The surface covered by this antibody Fv was a mostly helical face of a four-helix bundle copper-binding protein from Niabella, where charged and polar side chains mingled with nonpolar ones. However plausible, all structures and binding effects described here were computed, not measured.

Target: METFGNRMAELLNRCAAVCDHCAAACLKEKEVELLAACIEADMACAAVCRTTALLLELGIGEQNALLLCAEVCKHCADECNKHEHDHCRACTEICNECAVECGQSAVA

Starting antibody: VH: QVQLQESGPGLVKPSETLSLTCTVSGGSLKGYLWTWIRQPPGKGLEWIGYILPLVLDWYNPSLKSRVTISVDTSKSQFSLKLSSVTAADTAVYYCATDPSRRGYSSMVLGVWGHGTTVTVSS VL: DIQMTQSPSSVSASVGDRVTITCRASQGVSSKLAWYQQKPGKAPKLLIYAANTLQSGVPSRFSGSGSGTDFTLTISSLQPEDFATYYCQQYTYFPLTFGQGTKVEIK

The predicted pose of the binder on its target:
């Protein structure tokens, strides 16, 4: 039987990787100043997603971590959705998914 | 098993606030996305927004300044308020959700209410 | 916003025919695409999600395919109860958006 926490941790780690890639790709764009808010959101989202994944595996503080993660992922998705770069669009998609999944898990 | 039923006034005057309630039976409100959709006469479907009770909400940017979705868990209800209505807001309004928790992409609409017609007219 | 464009706008077919409806997104969406069936006076009913996954209780004559910008709903052998309007919906990006619909008429 697959545990819910195991599947969530895999999603969160994938989201963190996509956010890190997006931040790095944004820094290479010519007009990087227009992407500053997106970069900051990517960095915050990656950090919170990895921390949440770890806490789920450890069984510590899960509900509060998931609530924070849902909020940060929604913010990141909203910021990345303002841009048409492929890396921003990929980040938007996974952050939207993570925001919903984290939020649902936190109150289940 | 989850069932949804919309209710509210069928006629609303221009510039007033449209207010609808969706009554949920056969399930809990927590942990699900509770959605409002509308369909103008003879036209397609428009997503209004959804709410994850006590966590987050999302609204269509085209309606965001006029729309509020709220939840009353004690009554197993969620509601829609749309302010400053015009004739363009005439539509069938549906509430919907997905009770199945299908993996990590639970943003589809598996269960719908019957719909309620709202006409904006003097 | 992602615009979803369906083709054809309507189709008239006989019982037993294969019917194909296409849905094109204005920008690439991944596989987070759903198909709904709506009969007159009724709420939409979910048929397919994740582009190609059949909703529980939906007959196996319905299938979906595609990814990115181009998606297809197929009814392999049309039945009298399949008279309806069909909508695609992307759920990858906000706002969530629907196609304008394809009306299937049984001759």
């Amino acid at each position: 039987m697959e545990t819910f926490g195991n599947r969530m941790a895999e999603l969160l780690n994938r989201c963190a990787a996509v956010c890190d890639h997006c931040a790095a790709a944004c820094l290479k764009e010519k007009e990087v100043e227009l992407l500053a808010a997106c970069i900051e959101a990517d960095m915050a989202c990656a950090a919170v997603c990895r921390t949440t994944a770890l806490l789920l595996e450890l069984g510590i503080g899960e509900q509060n971590a998931l609530l924070l993660c849902a909020e940060v992922c929604k913010h990141c998705a909203d910021e990345c959705n303002k841009h048409e770069h492929d890396h921003c669009r990929a980040c938007t998609e996974i952050c939207n998914e993570c925001a919903v999944e984290c939020g649902q898990s936190a109150v289940a | 098993q989850v069932q949804l039923q919309e209710s509210g006034p069928g006629l609303v005057k221009p510039s007033e606030t449209l207010s609808l309630t969706c009554t949920v039976s056969g399930g809990s409100l927590k942990g699900y996305l509770w959605t409002w959709i509308r369909q103008p006469p003879g036209k397609g479907l428009e997503w209004i927004g959804y709410i994850l009770p006590l966590v987050l909400d999302w609204y269509n940017p085209s309606l965001k300044s006029r729309v509020t979705i709220s939840v009353d868990t004690s009554k197993s209800q969620f509601s829609l308020k749309l302010s400053s209505v015009t004739a363009a807001d005439t539509a069938v309004y549906y509430c919907a959700t997905d009770p199945s928790r299908r993996g990590y992409s639970s943003m589809v609409l598996g269960v719908w209410g019957h719909g309620t017609t709202v006409t904006v007219s003097s | 916003d992602i615009q979803m464009t369906q083709s054809p706008s309507s189709v008239s077919a006989s019982v037993g025919d294969r019917v194909t409806i296409t849905c094109r997104a204005s920008q690439g969406v991944s596989s987070k695409l759903a198909w709904y069936q709506q009969k007159p006076g009724k709420a939409p009913k979910l048929l397919i999600y994740a582009a190609n996954t059949l909703q529980s209780g939906v007959p196996s004559r319905f299938s979906g395919s595609g990814s990115g910008t181009d998606f297809t709903l197929t009814i392999s052998s049309l039945q009298p109860e399949d008279f309806a309007t069909y909508y695609c919906q992307q759920y990858t990006y906000f706002p969530l958006t629907f196609g304008q619909g394809t009306k299937v008429e049984i001759k």

HC and LC mark the antibody's heavy and light chains, each numbered sequentially. The starting antibody was the first parent sequence.

## Trial 1: HC 106, LC 93 and 94

HC serine 106 became aspartate, LC tyrosine 93 arginine, and LC phenylalanine 94 serine. The serine had grazed target Glu101 and Gln104, the tyrosine had lain against target Arg89 and Thr92, and the phenylalanine against target Asn96.

Predicted binding was weaker. LC Arg93 formed a salt bridge with target Glu93, but this apparently did not repay the packing lost on Arg89 and Asn96.

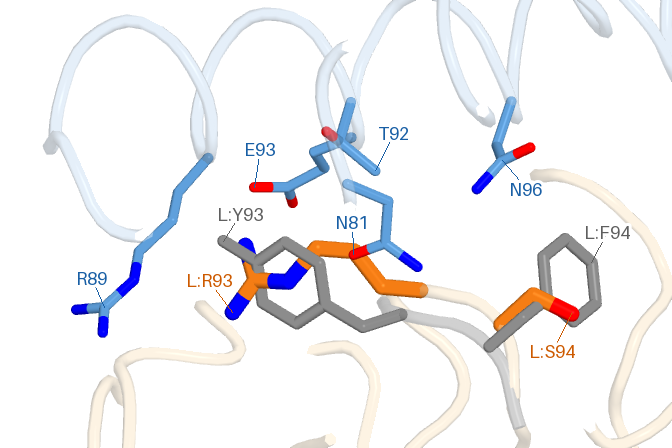
LC tyrosine 93 to arginine and phenylalanine 94 to serine near target Arg89, Glu93 and Asn96, with old side chains gray, new ones orange and target residues blue. Only one of the repeated predictions is pictured each time, with dashes for its possible hydrogen bonds; the text goes by what most predictions agree on, which may be fewer bonds.

## Trial 2: HC 53 and 100, LC 93

The changes were HC proline 53 to valine, HC serine 100 to glycine, and LC tyrosine 93 to phenylalanine. Only the tyrosine had steady contacts, including a hydrogen bond to target Arg89.

This combination had stronger predicted binding and became the parent sequence. LC Phe93 still covered target Arg89 and Thr92, while HC Arg102 gained bonds to target Glu101 and Ser105. The flexible glycine may have let that loop settle, though no change was isolated.

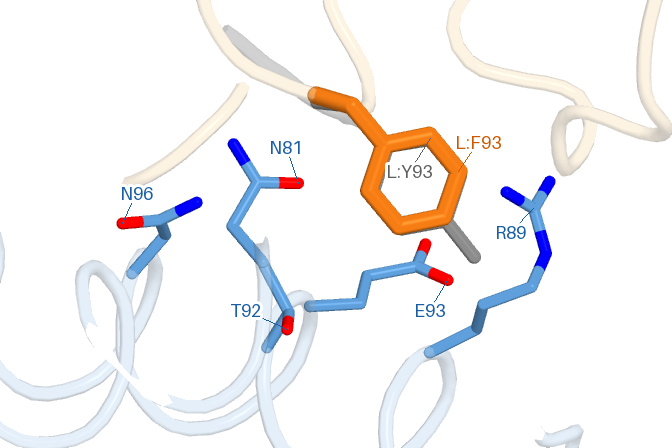
LC tyrosine 93 to phenylalanine beside target Arg89 and Thr92.

## Trial 3: HC 54 and 56, LC 93

HC leucine 54, with no steady contact, became alanine, and HC leucine 56, resting on target Ala70 and Lys74, became methionine. LC phenylalanine 93, on target Arg89 and Thr92, returned to tyrosine.

Binding was predicted to be weaker. Methionine and tyrosine kept those contacts, but HC Tyr104 lost hold of target Glu93, a possible cause.

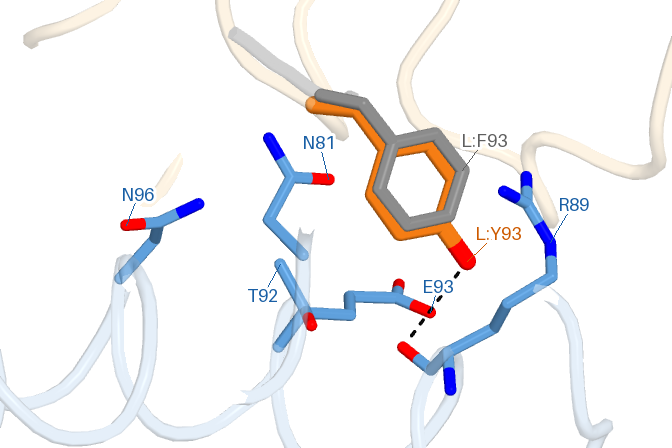
LC phenylalanine 93 to tyrosine near target Arg89, Thr92 and Glu93.

## Trial 4: HC 53, 56 and 106

This trial changed HC valine 53 to serine, leucine 56 to phenylalanine, and serine 106 to tyrosine. They had respectively brushed target Val107, packed against Ala70 and Lys74, and hydrogen-bonded to Gln104.

Much weaker binding was predicted. Both new rings reached target Val100, while HC Trp58 lost it and HC Arg102 lost its bonds to target Glu101. The added bulk probably crowded existing contacts.

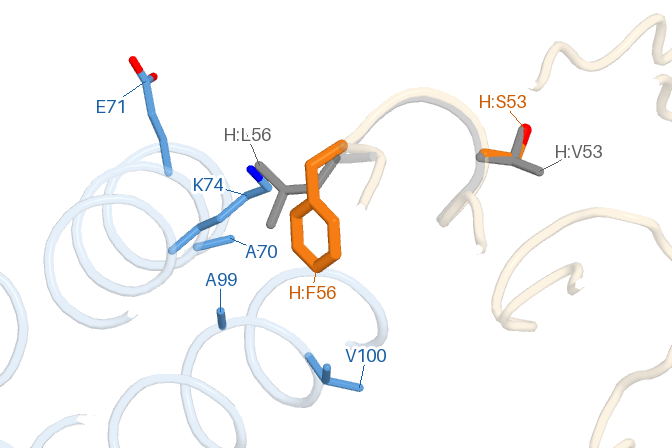
HC leucine 56 to phenylalanine and valine 53 to serine, with target Ala70, Lys74 and Val100.

## Trial 5: HC 58, LC 94

HC tryptophan 58, spanning target Lys74 and Val100, became aspartate. LC phenylalanine 94, against target Asn96, became methionine.

The pair gave weaker predicted binding. Aspartate paired with Lys74 but sat near the like charge of target Asp78, and packing on Val100 and Asn96 disappeared. A salt bridge seemed a poor trade for a broad ring.

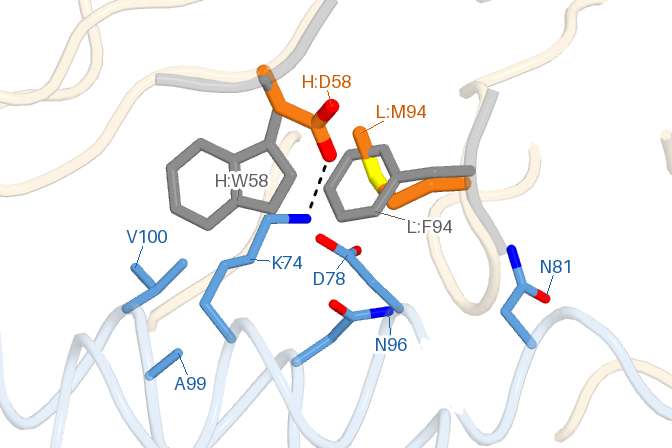
HC tryptophan 58 to aspartate and LC phenylalanine 94 to methionine, with target Lys74, Asp78, Asn96 and Val100.

## Trial 6: HC 52 and 102

HC leucine 52, lying over target Gly103 and Gln104, became aspartate. HC arginine 102, bonded to target Glu101 and Ser105, became histidine.

Predicted binding was far weaker, and the antibody could not be placed reliably. Any explanation is tentative, but histidine is shorter than arginine and mostly uncharged, so it would struggle to keep the salt bridge.

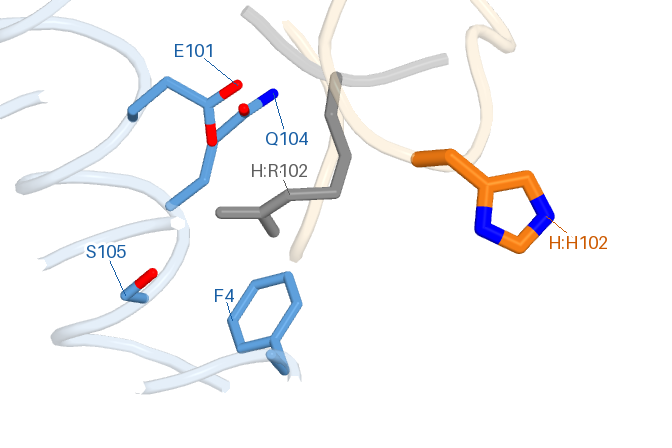
HC arginine 102 to histidine, overlaid on the parent's pose near target Glu101, Gln104 and Ser105.

## Trial 7: HC 55, LC 93

HC valine 55 became tyrosine and LC phenylalanine 93 became glutamine. The valine had touched target Leu67 and Gly103, and the ring target Arg89 and Thr92.

The result was much weaker predicted binding. Tyrosine only skimmed target Glu71, and glutamine target Asn81. Losing two packed patches together was the likely cost.

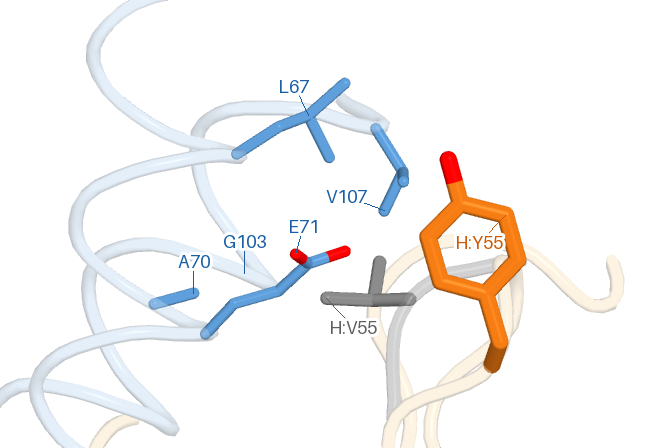
HC valine 55 to tyrosine near target Leu67, Glu71 and Gly103.

## Trial 8: HC 33, 57 and 103

HC leucine 33 became arginine, aspartate 57 methionine, and glycine 103 arginine. The first two had lightly touched target Val100 and Lys74 respectively, while the glycine's backbone had bonded to target Gln104.

Binding came out far weaker in the prediction, with no trustworthy arrangement of the complex. Two long, charged side chains may have been hard to accommodate.

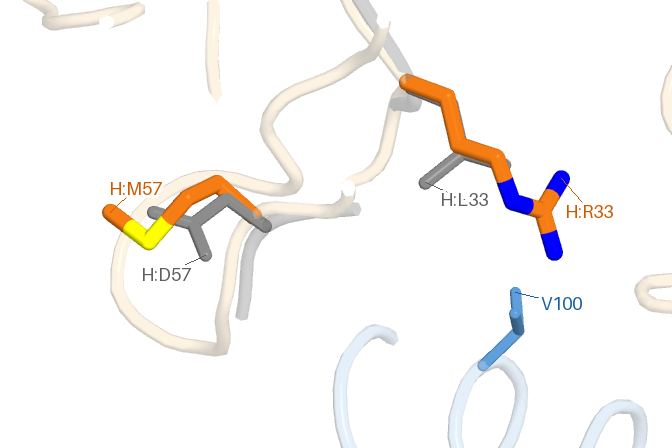
HC leucine 33 to arginine and aspartate 57 to methionine, overlaid on the parent's pose with target Val100.

## Trial 9: HC 98

The sole change was HC aspartate 98 to asparagine, at a position without steady target contact.

Stronger binding was predicted, making this the parent sequence. Asparagine also stayed clear of the target, although LC Thr92 gained a backbone hydrogen bond to target Asn96. Removing a negative charge may have favored the loop's bound shape or eased approach to an acidic surface.

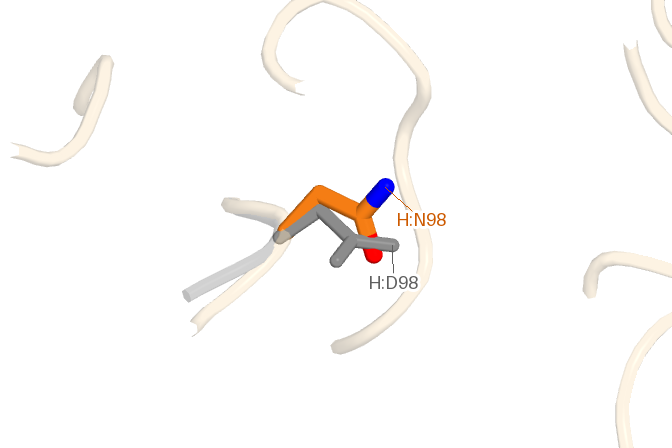
HC aspartate 98 to asparagine, with no target residue close enough to draw.

## Trial 10: HC 53, 102 and 104

HC valine 53 reverted to proline, arginine 102 became glycine, and tyrosine 104 became aspartate. The valine had grazed target Val107, the arginine had bonded to Glu101 and Ser105, and the tyrosine had covered Glu93, Asn96 and Glu97.

Predicted binding was weaker. Glycine made only a backbone bond to target Gln104, and aspartate found no steady partner, plausibly repelled by the glutamates.

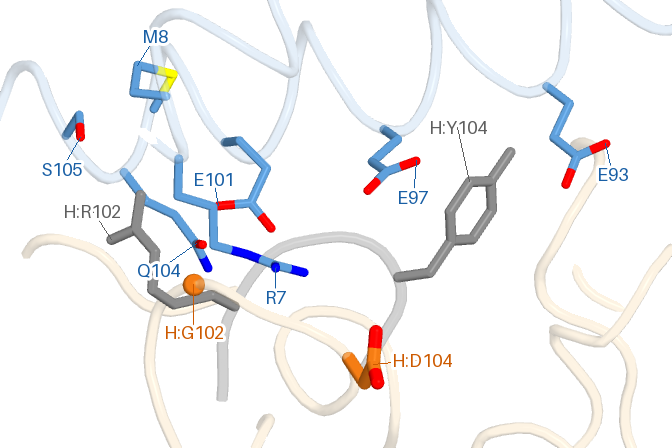
HC arginine 102 to glycine and tyrosine 104 to aspartate near target Glu93, Glu97 and Glu101.

## Trial 11: HC 56, LC 30 and 93

HC leucine 56, against target Ala70, Glu71 and Lys74, became valine. LC serine 30, hydrogen-bonded to target Glu93, became aspartate, and LC phenylalanine 93, on target Arg89 and Thr92, became isoleucine.

Together they made predicted binding much weaker. Valine reached only Lys74, isoleucine lost Arg89, and aspartate faced the like charge of Glu93. Each could have contributed.

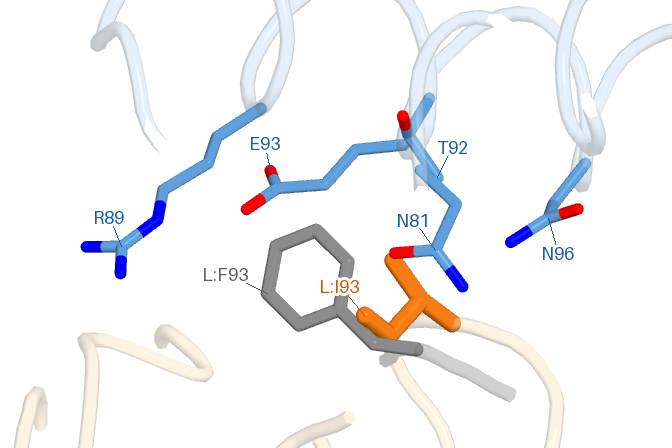
LC phenylalanine 93 to isoleucine near target Arg89, Thr92 and Glu93.

## Trial 12: HC 54

HC leucine 54, which had no steady target contact, was changed to alanine alone.

Predicted binding was essentially unchanged, and the parent sequence stayed. Alanine just brushed target Leu67. This tolerance suggested that the other changes caused the decline in trial 3.

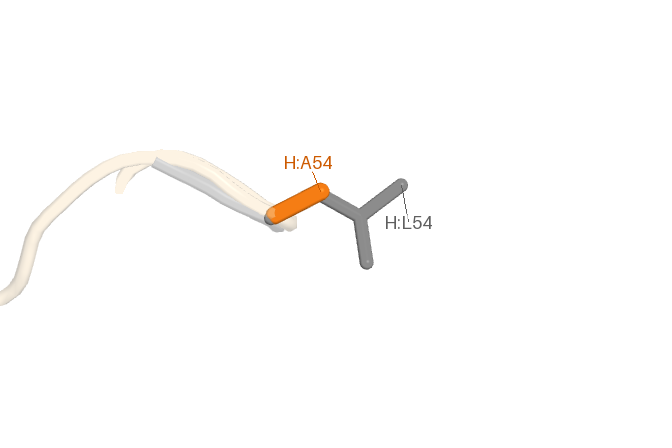
HC leucine 54 to alanine, with no target residue near enough to show.

## Trial 13: HC 52, LC 94

HC leucine 52, over target Gly103 and Gln104, became glutamate. LC phenylalanine 94, against target Asn96, became asparagine.

The prediction showed comparable binding, so neither was kept. Glutamate packed against target Val100 and Gly103 and hydrogen-bonded to the Gln104 backbone, perhaps replacing what leucine had offered. Asparagine retained the backbone bond to target Asn81, suggesting that the ring was dispensable.

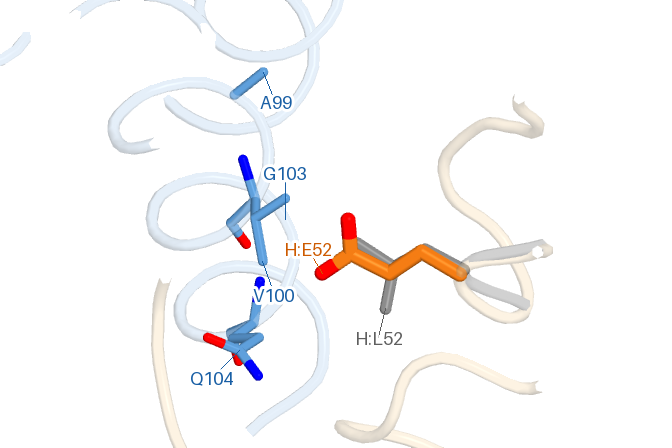
HC leucine 52 to glutamate near target Val100, Gly103 and Gln104.

## Trial 14: HC 109, LC 53

HC leucine 109 became alanine and LC threonine 53 became asparagine. Neither had steadily touched the target.

Predicted binding was stronger, and both entered the parent sequence. The new residues made no steady contacts either, but HC Leu56 gained target Ala99 and HC Ser106 bonded to target Gln104. The benefit was presumably indirect.

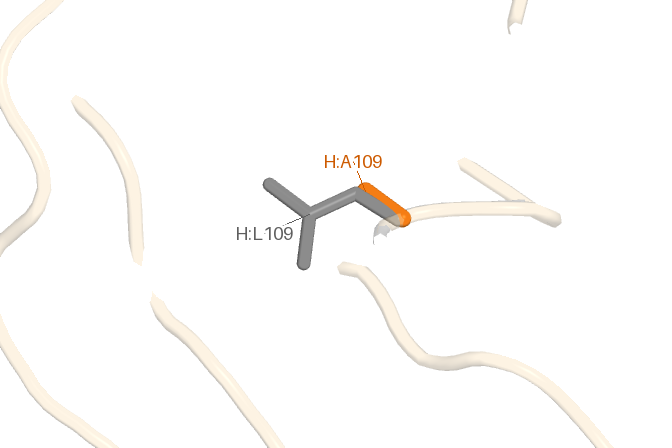
HC leucine 109 to alanine, with no target residue within drawing range.

## Trial 15: LC 93

LC phenylalanine 93, packed against target Arg89 and Thr92, became glutamate.

This single change gave far weaker predicted binding. Glutamate formed a salt bridge with Arg89, but the packing vanished and HC Tyr104 lost target Asn96. A flat ring evidently suited this spot better than a complementary charge.

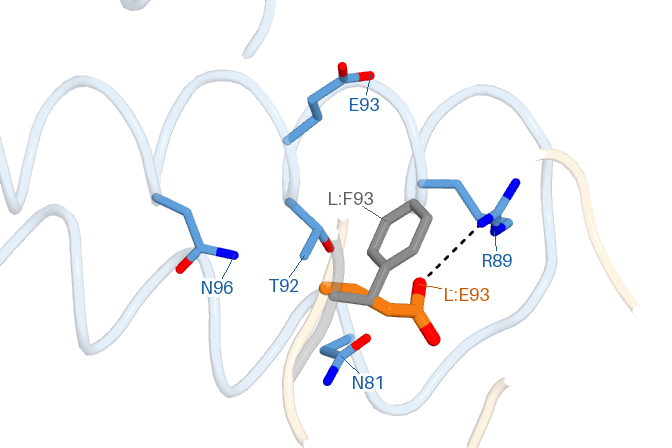
LC phenylalanine 93 to glutamate beside target Arg89 and Thr92.

## Trial 16: HC 56, LC 93

HC leucine 56, on target Ala70, Lys74 and Ala99, became tyrosine. LC phenylalanine 93, on target Arg89 and Thr92, became leucine.

Binding was predicted to be much weaker. Both replacements kept similar partners, though LC Ser30 and Thr92 lost hydrogen bonds to the target. The contacts did not fully explain so large a decline.

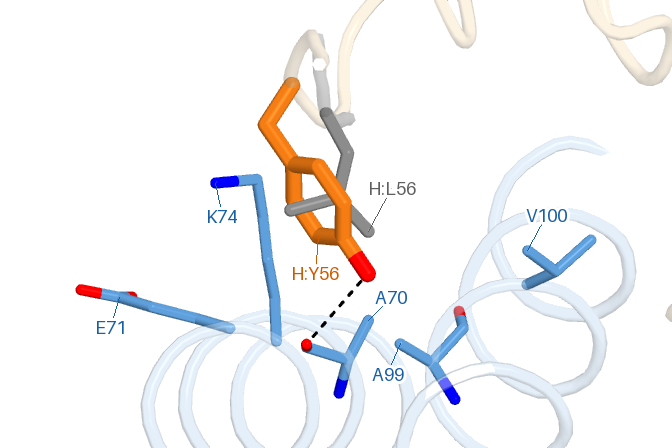
HC leucine 56 to tyrosine near target Ala70, Lys74 and Ala99.

## Trial 17: LC 28 and 93

LC glycine 28, whose backbone bonded to target Arg89, became aspartate. LC phenylalanine 93, against target Arg89 and Thr92, became asparagine.

Weaker predicted binding followed. Asparagine hydrogen-bonded to target Asn81 and Asn96, but both positions let go of Arg89, which probably outweighed the new bonds.

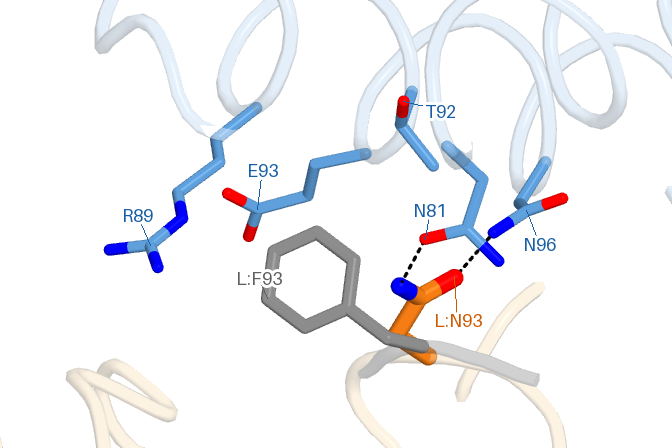
LC phenylalanine 93 to asparagine near target Asn81, Arg89 and Asn96.

## What the predictions favor

The best design came from trial 14, with much stronger predicted binding than the start. It carried HC Val53, Asn98, Gly100 and Ala109, plus LC Asn53 and Phe93.

Final antibody: VH: QVQLQESGPGLVKPSETLSLTCTVSGGSLKGYLWTWIRQPPGKGLEWIGYILVLVLDWYNPSLKSRVTISVDTSKSQFSLKLSSVTAADTAVYYCATNPGRRGYSSMVAGVWGHGTTVTVSS VL: DIQMTQSPSSVSASVGDRVTITCRASQGVSSKLAWYQQKPGKAPKLLIYAANNLQSGVPSRFSGSGSGTDFTLTISSLQPEDFATYYCQQYTFFPLTFGQGTKVEIK

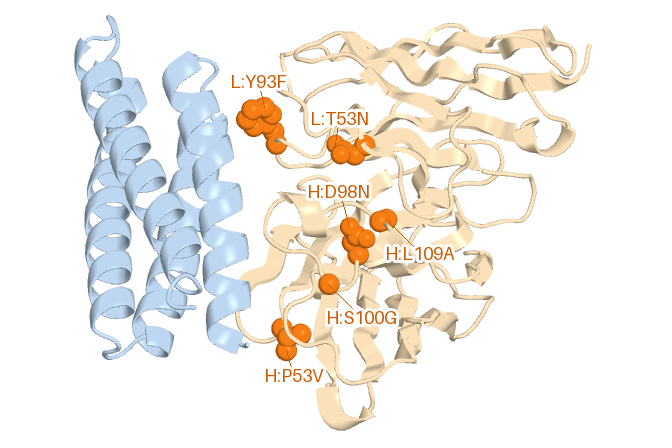
The final complex, with the target pale blue, the antibody pale orange and changed side chains as orange spheres.

The predictions favored phenylalanine at LC 93 over target Arg89 and Thr92, and nonpolar HC Val55, Leu56 and Trp58 across target Leu67, Ala70, Lys74 and Val100. The target's acidic stretch suited HC Arg102 at Glu101, HC Tyr104 over Glu93 and Glu97, and LC Ser30 and Lys32 at Glu93. Small residues at HC 103 and 106 and LC 28 accompanied hydrogen bonds to target Gln104 and Arg89. Most of these preferences were inferred from combined changes.

Most retained changes lay outside direct contact, so the supporting loop positions deserve attention. The predictions argued against adding bulk at HC 55 and 56, placing acids beside the target's glutamates, and trading a well-packed ring for a salt bridge.